The target was F-type ATPase subunit delta from Candidatus Kaiserbacteria bacterium.

Target sequence: MATVEQLARRYAHAISHVSNEARVDDSSLVKNLVAHLKQNGRLKLLPHIARELENESARAQARAPKLEVAREEDKESAIKELHKKNVFETKVTVNRTLIRGWRVRTNNTLIDNSAKHSLVELYRNIIH

Starting minibinder sequence: SEEEEEEEEEMVAEFIYKLILRKLKSPELKRALKRFYKVLKKVRKGKGSKKKARKAFKKVMKKLRSEGKSYLIQLVMEIFEILI

The two are predicted to dock like this:
């Protein structure tokens, strides 16, 4: 069980590495991988390799900074601000409840420059 | 055995399907691929229509070309060839 998962992870890392370095001929990659696995009696690793590739994608997606903008027109400004803070390659969504502006979650950090946040802070300052 | 060969073919097809799926960003294209794959599996089990399979295949091919993903066409063809 542990050996199967370790092998599958190594194959998945190799596949991801090759894909990241160049736009690889995926058909040739698959054919070579399948032939290699069959020759070594390891074809049953394919579902495990697929799962590990999916896990890598999910982990990469979870680590990506998440940018919410109040409106589509706020997107460009928000991205420029984030570049000044060395935050790149964000997942961008529209969240109209922000009213105006944007907010971003990076790692364990939240930066909130929305009108919603400003109104909440104003309200809290009034009521103590 | 024939059962082992069918299982191997299904493993390979599913692996290719998941590889293509992870490279797609368009929800519409993902849905087209998912429908294509489901139709092929039904035909393989004797429960589906080859006409529907060919129609779903053409739809995926058209969308791949229109979204600049023509390099994935060979993989989609391989799924079709394996399962049908």
């Amino acid at each position: 069980m542990a050996t199967v998962e370790q092998l599958a992870r190594r194959y998945a890392h190799a596949i991801s590495h090759v894909s990241n370095e160049a736009r690889v001929d995926d058909s040739s990659l698959v054919k070579n991988l399948v032939a290699h696995l069959k020759q070594n009696g390891r074809l049953k690793l394919l579902p495990h390799i697929a799962r590990e590739l999916e896990n890598e994608s999910a982990r990469a997606q979870a680590r990506a900074p998440k940018l919410e903008v109040a409106r589509e027109e706020d997107k460009e400004s928000a991205i420029k601000e984030l570049h000044k803070k060395n935050v790149f390659e964000t997942k961008v969504t529209v969240n109209r409840t922000l009213i105006r502006g944007w907010r971003v979650r990076t790692n364990n950090t939240l930066i909130d420059n929305s009108a919603k946040h400003s109104l909440v802070e104003l309200y809290r300052n009034i009521i103590h | 055995s024939e059962e082992e060969e069918e299982e191997e073919e299904e493993m390979v097809a599913e692996f290719i399907y998941k590889l293509i799926l992870r490279k797609l960003k368009s929800p519409e294209l993902k849905r087209a691929l998912k429908r294509f794959y489901k139709v092929l599996k039904k035909v393989r089990k004797g429960k589906g229509s080859k006409k529907k399979a060919r129609k779903a295949f053409k739809k995926v091919m058209k969308k791949l070309r229109s979204e600049g993903k023509s390099y994935l066409i060979q993989l989609v063809m391989e799924i079709f060839e394996i399962l049908i």

Nothing here was measured; every structure and every effect on binding was predicted.

The first mutant was F57L/E78D. Binder F57, in helix 3, had no steady contact with the target, while E78, in helix 4, hydrogen-bonded to target S27. Relative to the starting design, predicted binding improved, and this mutant became the parent, the design on which further substitutions were made. The shorter D78 kept the same hydrogen bond and L57 stayed off the interface, so the contacts did not explain the gain or show which substitution supplied it.

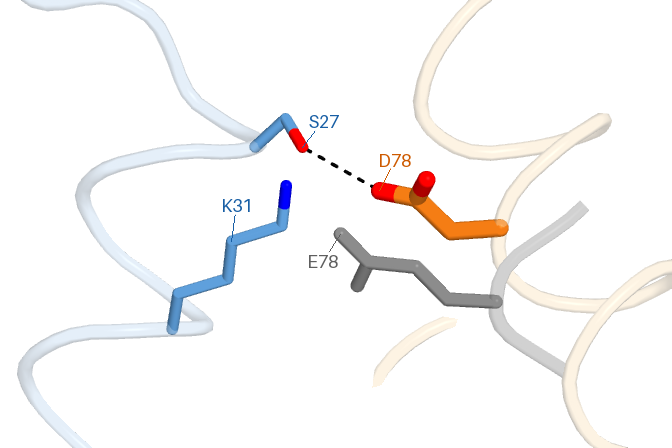
Binder E78D near target S27 and K31, with the old side chain gray, the new one orange and target residues blue. The close-ups each come from a single predicted structure, whose polar contacts are dashed; the description keeps to bonds found in a majority of the models.

S26A/L75G changed a binder loop serine with no steady target contact and a helix 4 leucine that rested against target D26 and S27. The mutant's predicted affinity was about the same, and the parent was kept. G75 only grazed target D25, and binder Q74 left target S27. Elsewhere, binder F15, K18 and K23 gained contacts with target V30, E54 and the V24 backbone, respectively, which may have offset the missing leucine.

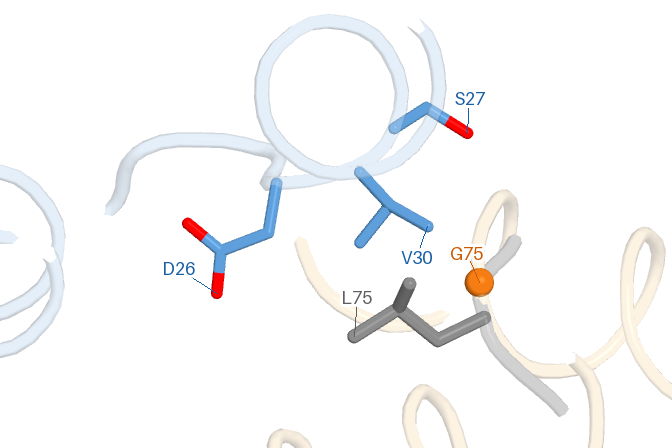
Binder L75G with target D26, S27 and V30.

K25L/S26I replaced neighboring binder loop residues, neither in lasting contact with the target. This form was predicted to grip less tightly than the parent. The new side chains did not engage the target either, so the contacts offered no explanation, though exposing greasy groups on a loop may have been unfavorable.

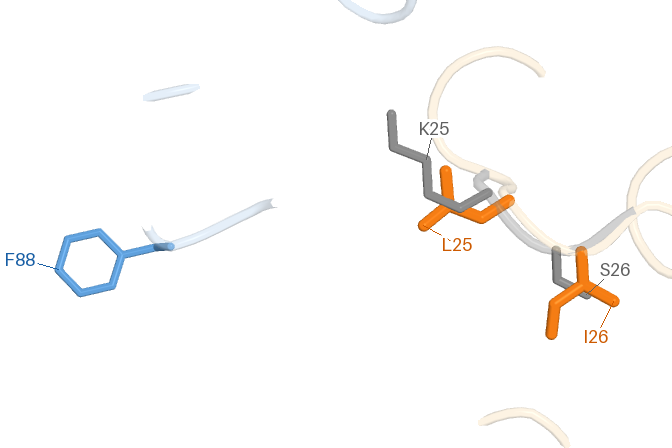
Binder K25L/S26I with target F88.

K23E/K25H paired another change at loop position 25 with a charge reversal in helix 1, where binder K23 had hydrogen-bonded to target S19 and formed a salt bridge with target D26. By the model's account, the pair likely diminished binding. Neither new residue held a steady contact, the binder shifted, and its M11 came away from target K44. An acid facing the acidic D26 plausibly turned attraction into repulsion, although the histidine could have contributed.

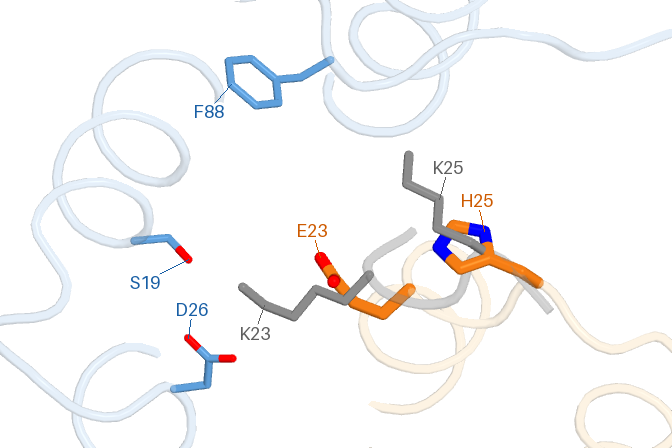
Binder K23E/K25H with target S19, D26 and F88.

I16K/D78A altered a helix 1 isoleucine that lay against target V30 and the aspartate that bonded to target S27. Given these substitutions, the model expected weaker binding than the parent's. K16 still reached V30, but A78 made no steady contact, and added packing from binder F15 and K23 did not compensate. Placing a charge beside a nonpolar valine was a likely cost, though its effect was not separated from that of the alanine.

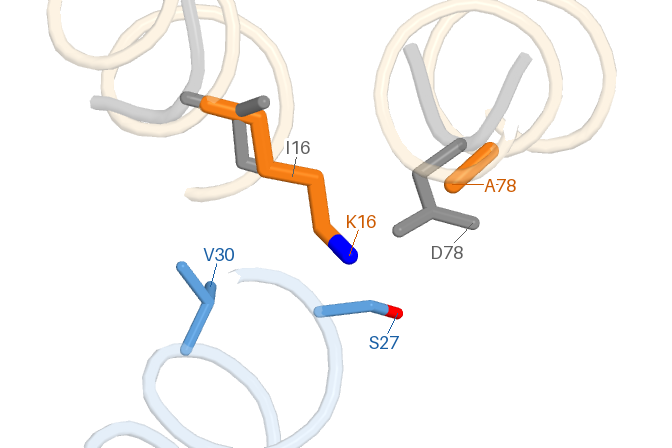
Binder I16K/D78A with target S27 and V30.

L19F changed a helix 1 leucine that only brushed target V30 and L53. The binder with L19F was predicted to outbind the parent and took its place. F19 packed against target D26, V30 and L53, and binder F15 and L75 also closed onto V30. The larger ring appeared to fill space that leucine had left open, drawing side chains from two binder helices around the same target valine.

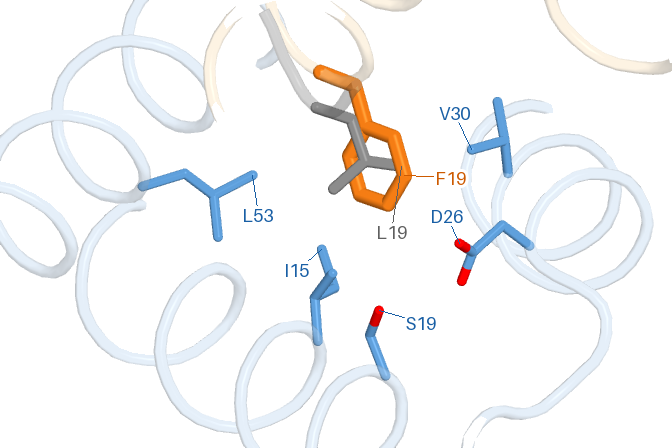
Binder L19F with target I15, S19, D26, V30 and L53.

F19L/V60L exchanged that ring, seated on target D26, V30 and L53, for leucine and altered a helix 3 valine outside the interface. Compared with the parent, computed binding deteriorated. L19 again scarcely reached the target, and L60 made no steady contact. Binder F15 and L75 lost target V30, and binder K18 lost target A50, although binder R22 gained a salt bridge to target E56. The reversal supported the idea that the ring consolidated this patch.

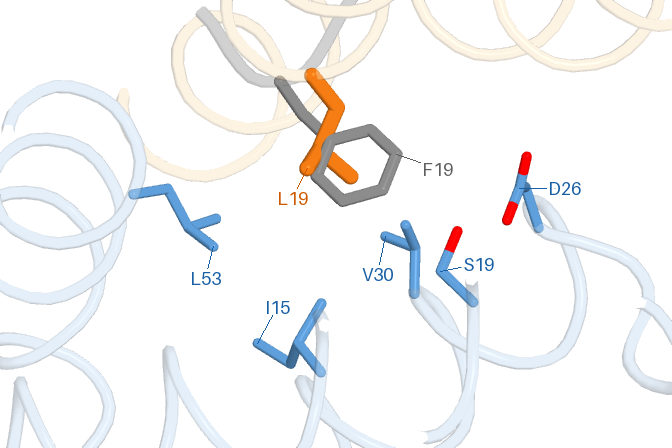
Binder F19L with target I15, S19, D26, V30 and L53.

L75A shortened the helix 4 leucine, which by now touched target D26, S27 and V30. The mutant's predicted affinity decreased. A75 barely reached S27; binder K18 left target A50, while binder K23 gained packing on target D26. Glycine had been tolerated here alongside S26A, but that was before F19 arrived. The leucine may have become more valuable once it shared in the packing around V30.

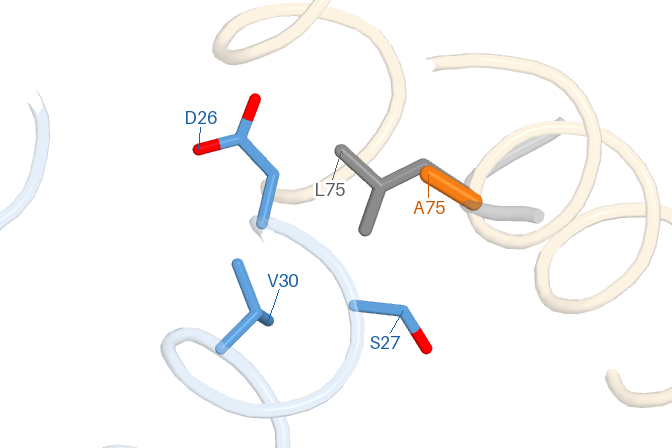
Binder L75A with target D26, S27 and V30.

F15R put arginine in place of a helix 1 phenylalanine surrounded by target V30, L33, L46, I49, A50 and L53. This form was modelled as gripping far less tightly than the parent. It could not be placed on the target with confidence, so its contacts were unknown. The ring's target partners were all nonpolar, and burying a charge among them probably cost too much.

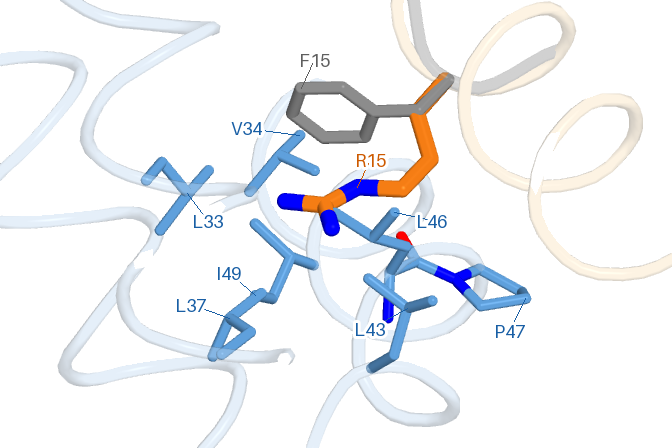
Binder F15R, laid onto the parent's pose, with target L33, V34, L37, L43, L46, P47 and I49.

F15L/L75Q changed the same ring in its nonpolar pocket, together with the leucine on target D26, S27 and V30. According to the model, the pair likely diminished binding greatly. L15 kept target V30, L46 and A50 but lost L33, I49 and L53. Q75 touched target D25 and hydrogen-bonded to the backbone of D26 and S27. Binder V12, I16 and K18 found new contacts, but E8 and M11 lost target L43, and M11 also lost target K44. An underfilled pocket and a polar residue at position 75 could both have contributed.

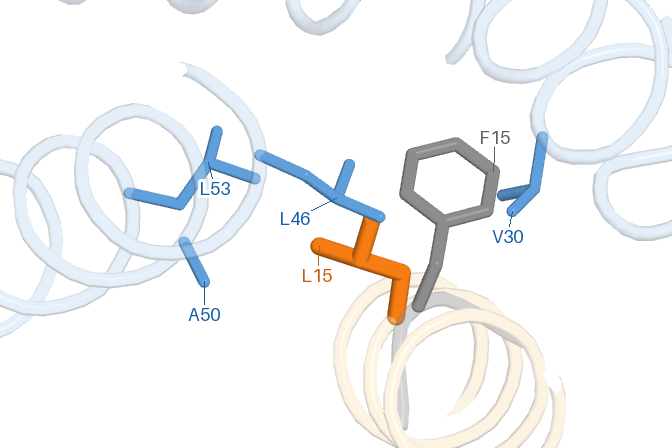
Binder F15L, with the parent laid onto the new pose, beside target V30, L46, A50 and L53.

L75N gave the binder a polar side chain of similar size where leucine had met target D26, S27 and V30. Given L75N, the model expected diminished binding. N75 retained only the contact with D26. Together with the alanine result, this suggested that the parent needed both reach and nonpolar character at this position.

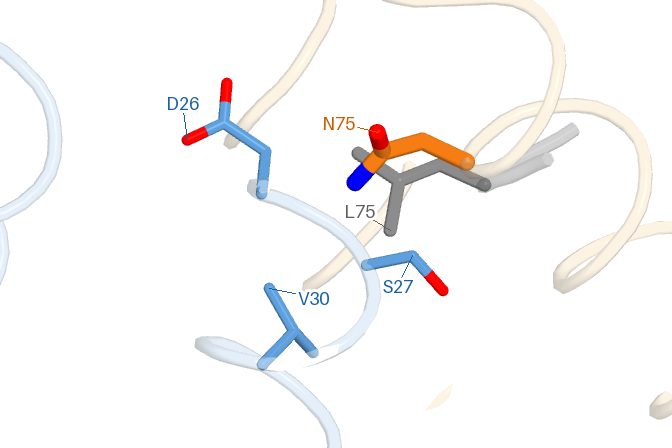
Binder L75N with target D26, S27 and V30.

V12M/Q74W enlarged a helix 1 valine that touched target V34 and a helix 4 glutamine that touched target S27. The binder with both was predicted to underperform the parent by a wide margin. No reliable bound arrangement emerged. Either larger side chain might have crowded the interface, but the two could not be judged separately.

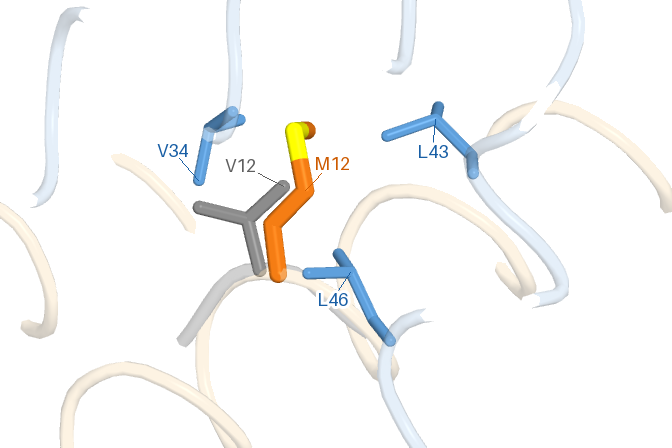
Binder V12M with target V34, L43 and L46.

F19L/R22K replaced the ring on target D26, V30 and L53 and, one helical turn along, an arginine that leaned on L53. Relative to the parent, predicted binding deteriorated sharply. The model found no convincing placement for this mutant. Losing the ring probably contributed, as in F19L/V60L, but there were no contacts to explain why the drop was larger with lysine at position 22.

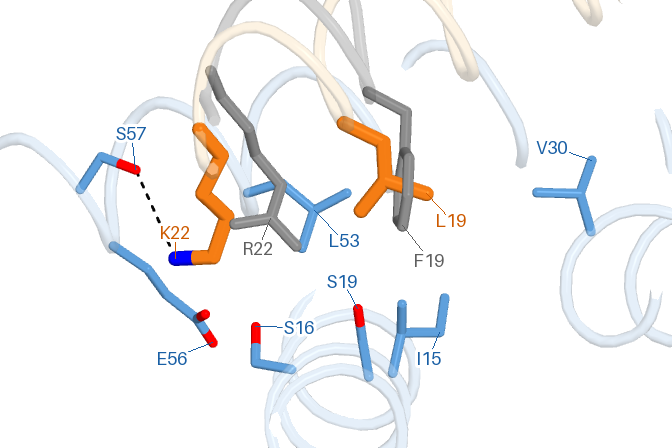
Binder F19L/R22K with target residues including V30, L53, E56 and S57.

F19Y/R22L changed the same two binder residues, which shared target L53, with the ring also covering target D26 and V30. The mutant's predicted affinity increased, and it became the parent. Y19 packed on D26 and V30 and added a hydrogen bond to D26, while L22 lay against target L53 and E54. Binder E8 lost a salt bridge to target K38. Tyrosine plausibly suited a boundary between polar and nonpolar surface, and leucine the nonpolar L53, but neither was tested alone.

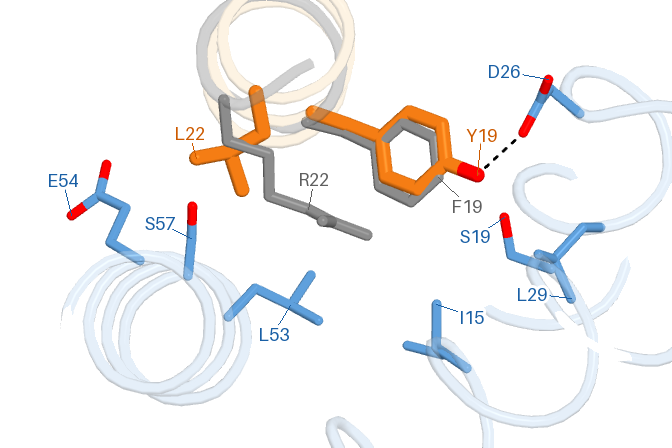
Binder F19Y/R22L with target residues including D26, L29, L53 and E54.

E8K/K18R altered two helix 1 residues: E8, which lay against target L43, and K18, which skimmed target A50 and E54. This form was predicted to grip about as tightly as the parent and was not carried forward. K8 still touched L43, and R18 packed on A50 and formed a salt bridge with E54. However, binder M11 lost target L43 and binder D78 lost its bond to target S27, so gains and losses may have cancelled.

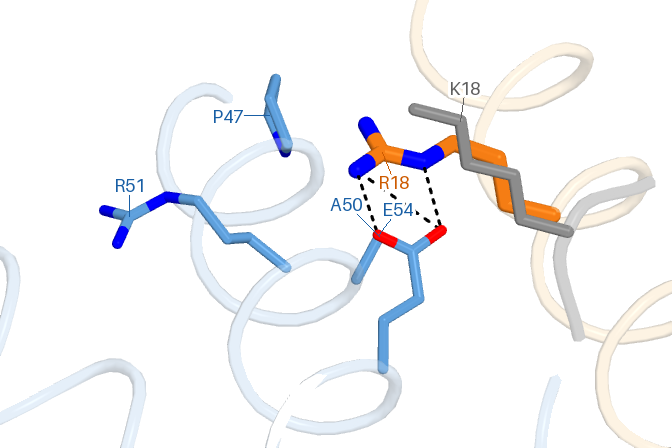
Binder K18R with target P47, A50, R51 and E54.

D78L put a nonpolar side chain where the binder's aspartate had hydrogen-bonded to target S27. From what the model said, it likely had little effect on binding, and the parent stayed. L78 rested on target K31, while binder Q74 took over hydrogen bonding to S27. The acid therefore seemed dispensable when other contacts replaced it.

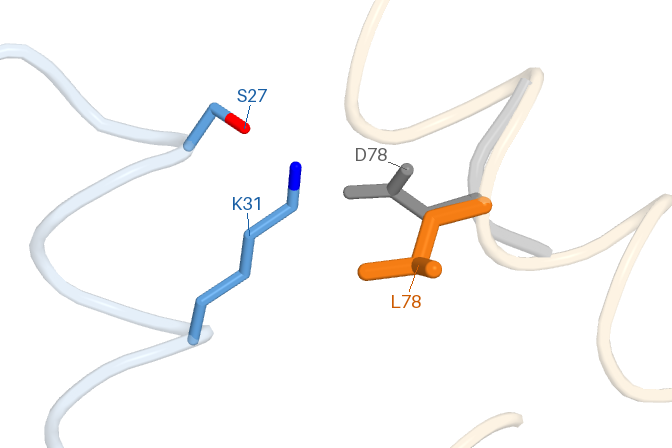
Binder D78L with target S27 and K31.

L22V/D78E shortened the leucine on target L53 and E54 and lengthened the acid bonded to target S27. Given this pair, the model expected essentially unaltered binding, and the parent was retained. V22 touched target E54 and S57, and E78 kept the hydrogen bond. Binder Y19 gained target I15 and L29, and binder E8 regained its salt bridge to target K38, perhaps balancing the lost contact with L53.

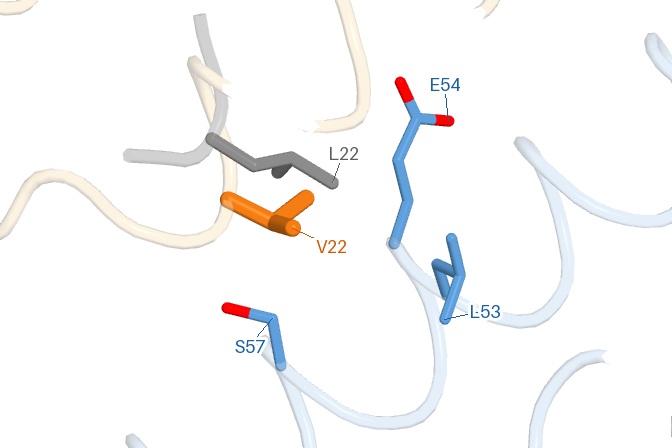
Binder L22V with target L53, E54 and S57.

The best design overall was the parent established by F19Y/R22L. It carried L19Y/R22L/F57L/E78D relative to the start, its predicted binding was far better, and its interface was modelled with confidence.

Final sequence: SEEEEEEEEEMVAEFIYKYILLKLKSPELKRALKRFYKVLKKVRKGKGSKKKARKALKKVMKKLRSEGKSYLIQLVMDIFEILI

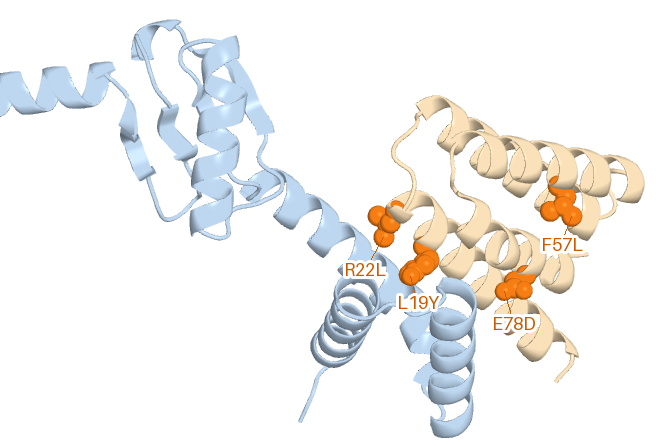
The final complex, with the target pale blue, the binder pale orange and the side chains that differ from the start as orange spheres.

The predictions favored a binder that laid a nonpolar face of helix 1 across the target's helices. At its center, binder F15 filled the pocket of target V30, L33, L46, I49, A50 and L53, flanked by M11 on target L43 and P47, V12 on target V34 and L46, and I16 on target V30. Binder position 19 did best with an aromatic ring, especially tyrosine bonded to target D26 and paired with a nonpolar residue at 22. A positive K23 complemented the same target aspartate. On binder helix 4, leucine was preferred at 75 once the ring at 19 was present, while Q74 and D78 met target S27. Binder positions 8, 18 and 78 accepted some variation.

The predictions disfavored charge at binder position 15, a return to leucine at 19, and alanine or asparagine at 75 in the presence of F19. With less certainty, because the substitutions came in pairs, they also argued against leucine at 15, lysine at 16, an acid at 23, extra bulk at 12 and 74, and greasy residues in the loop at 25 and 26.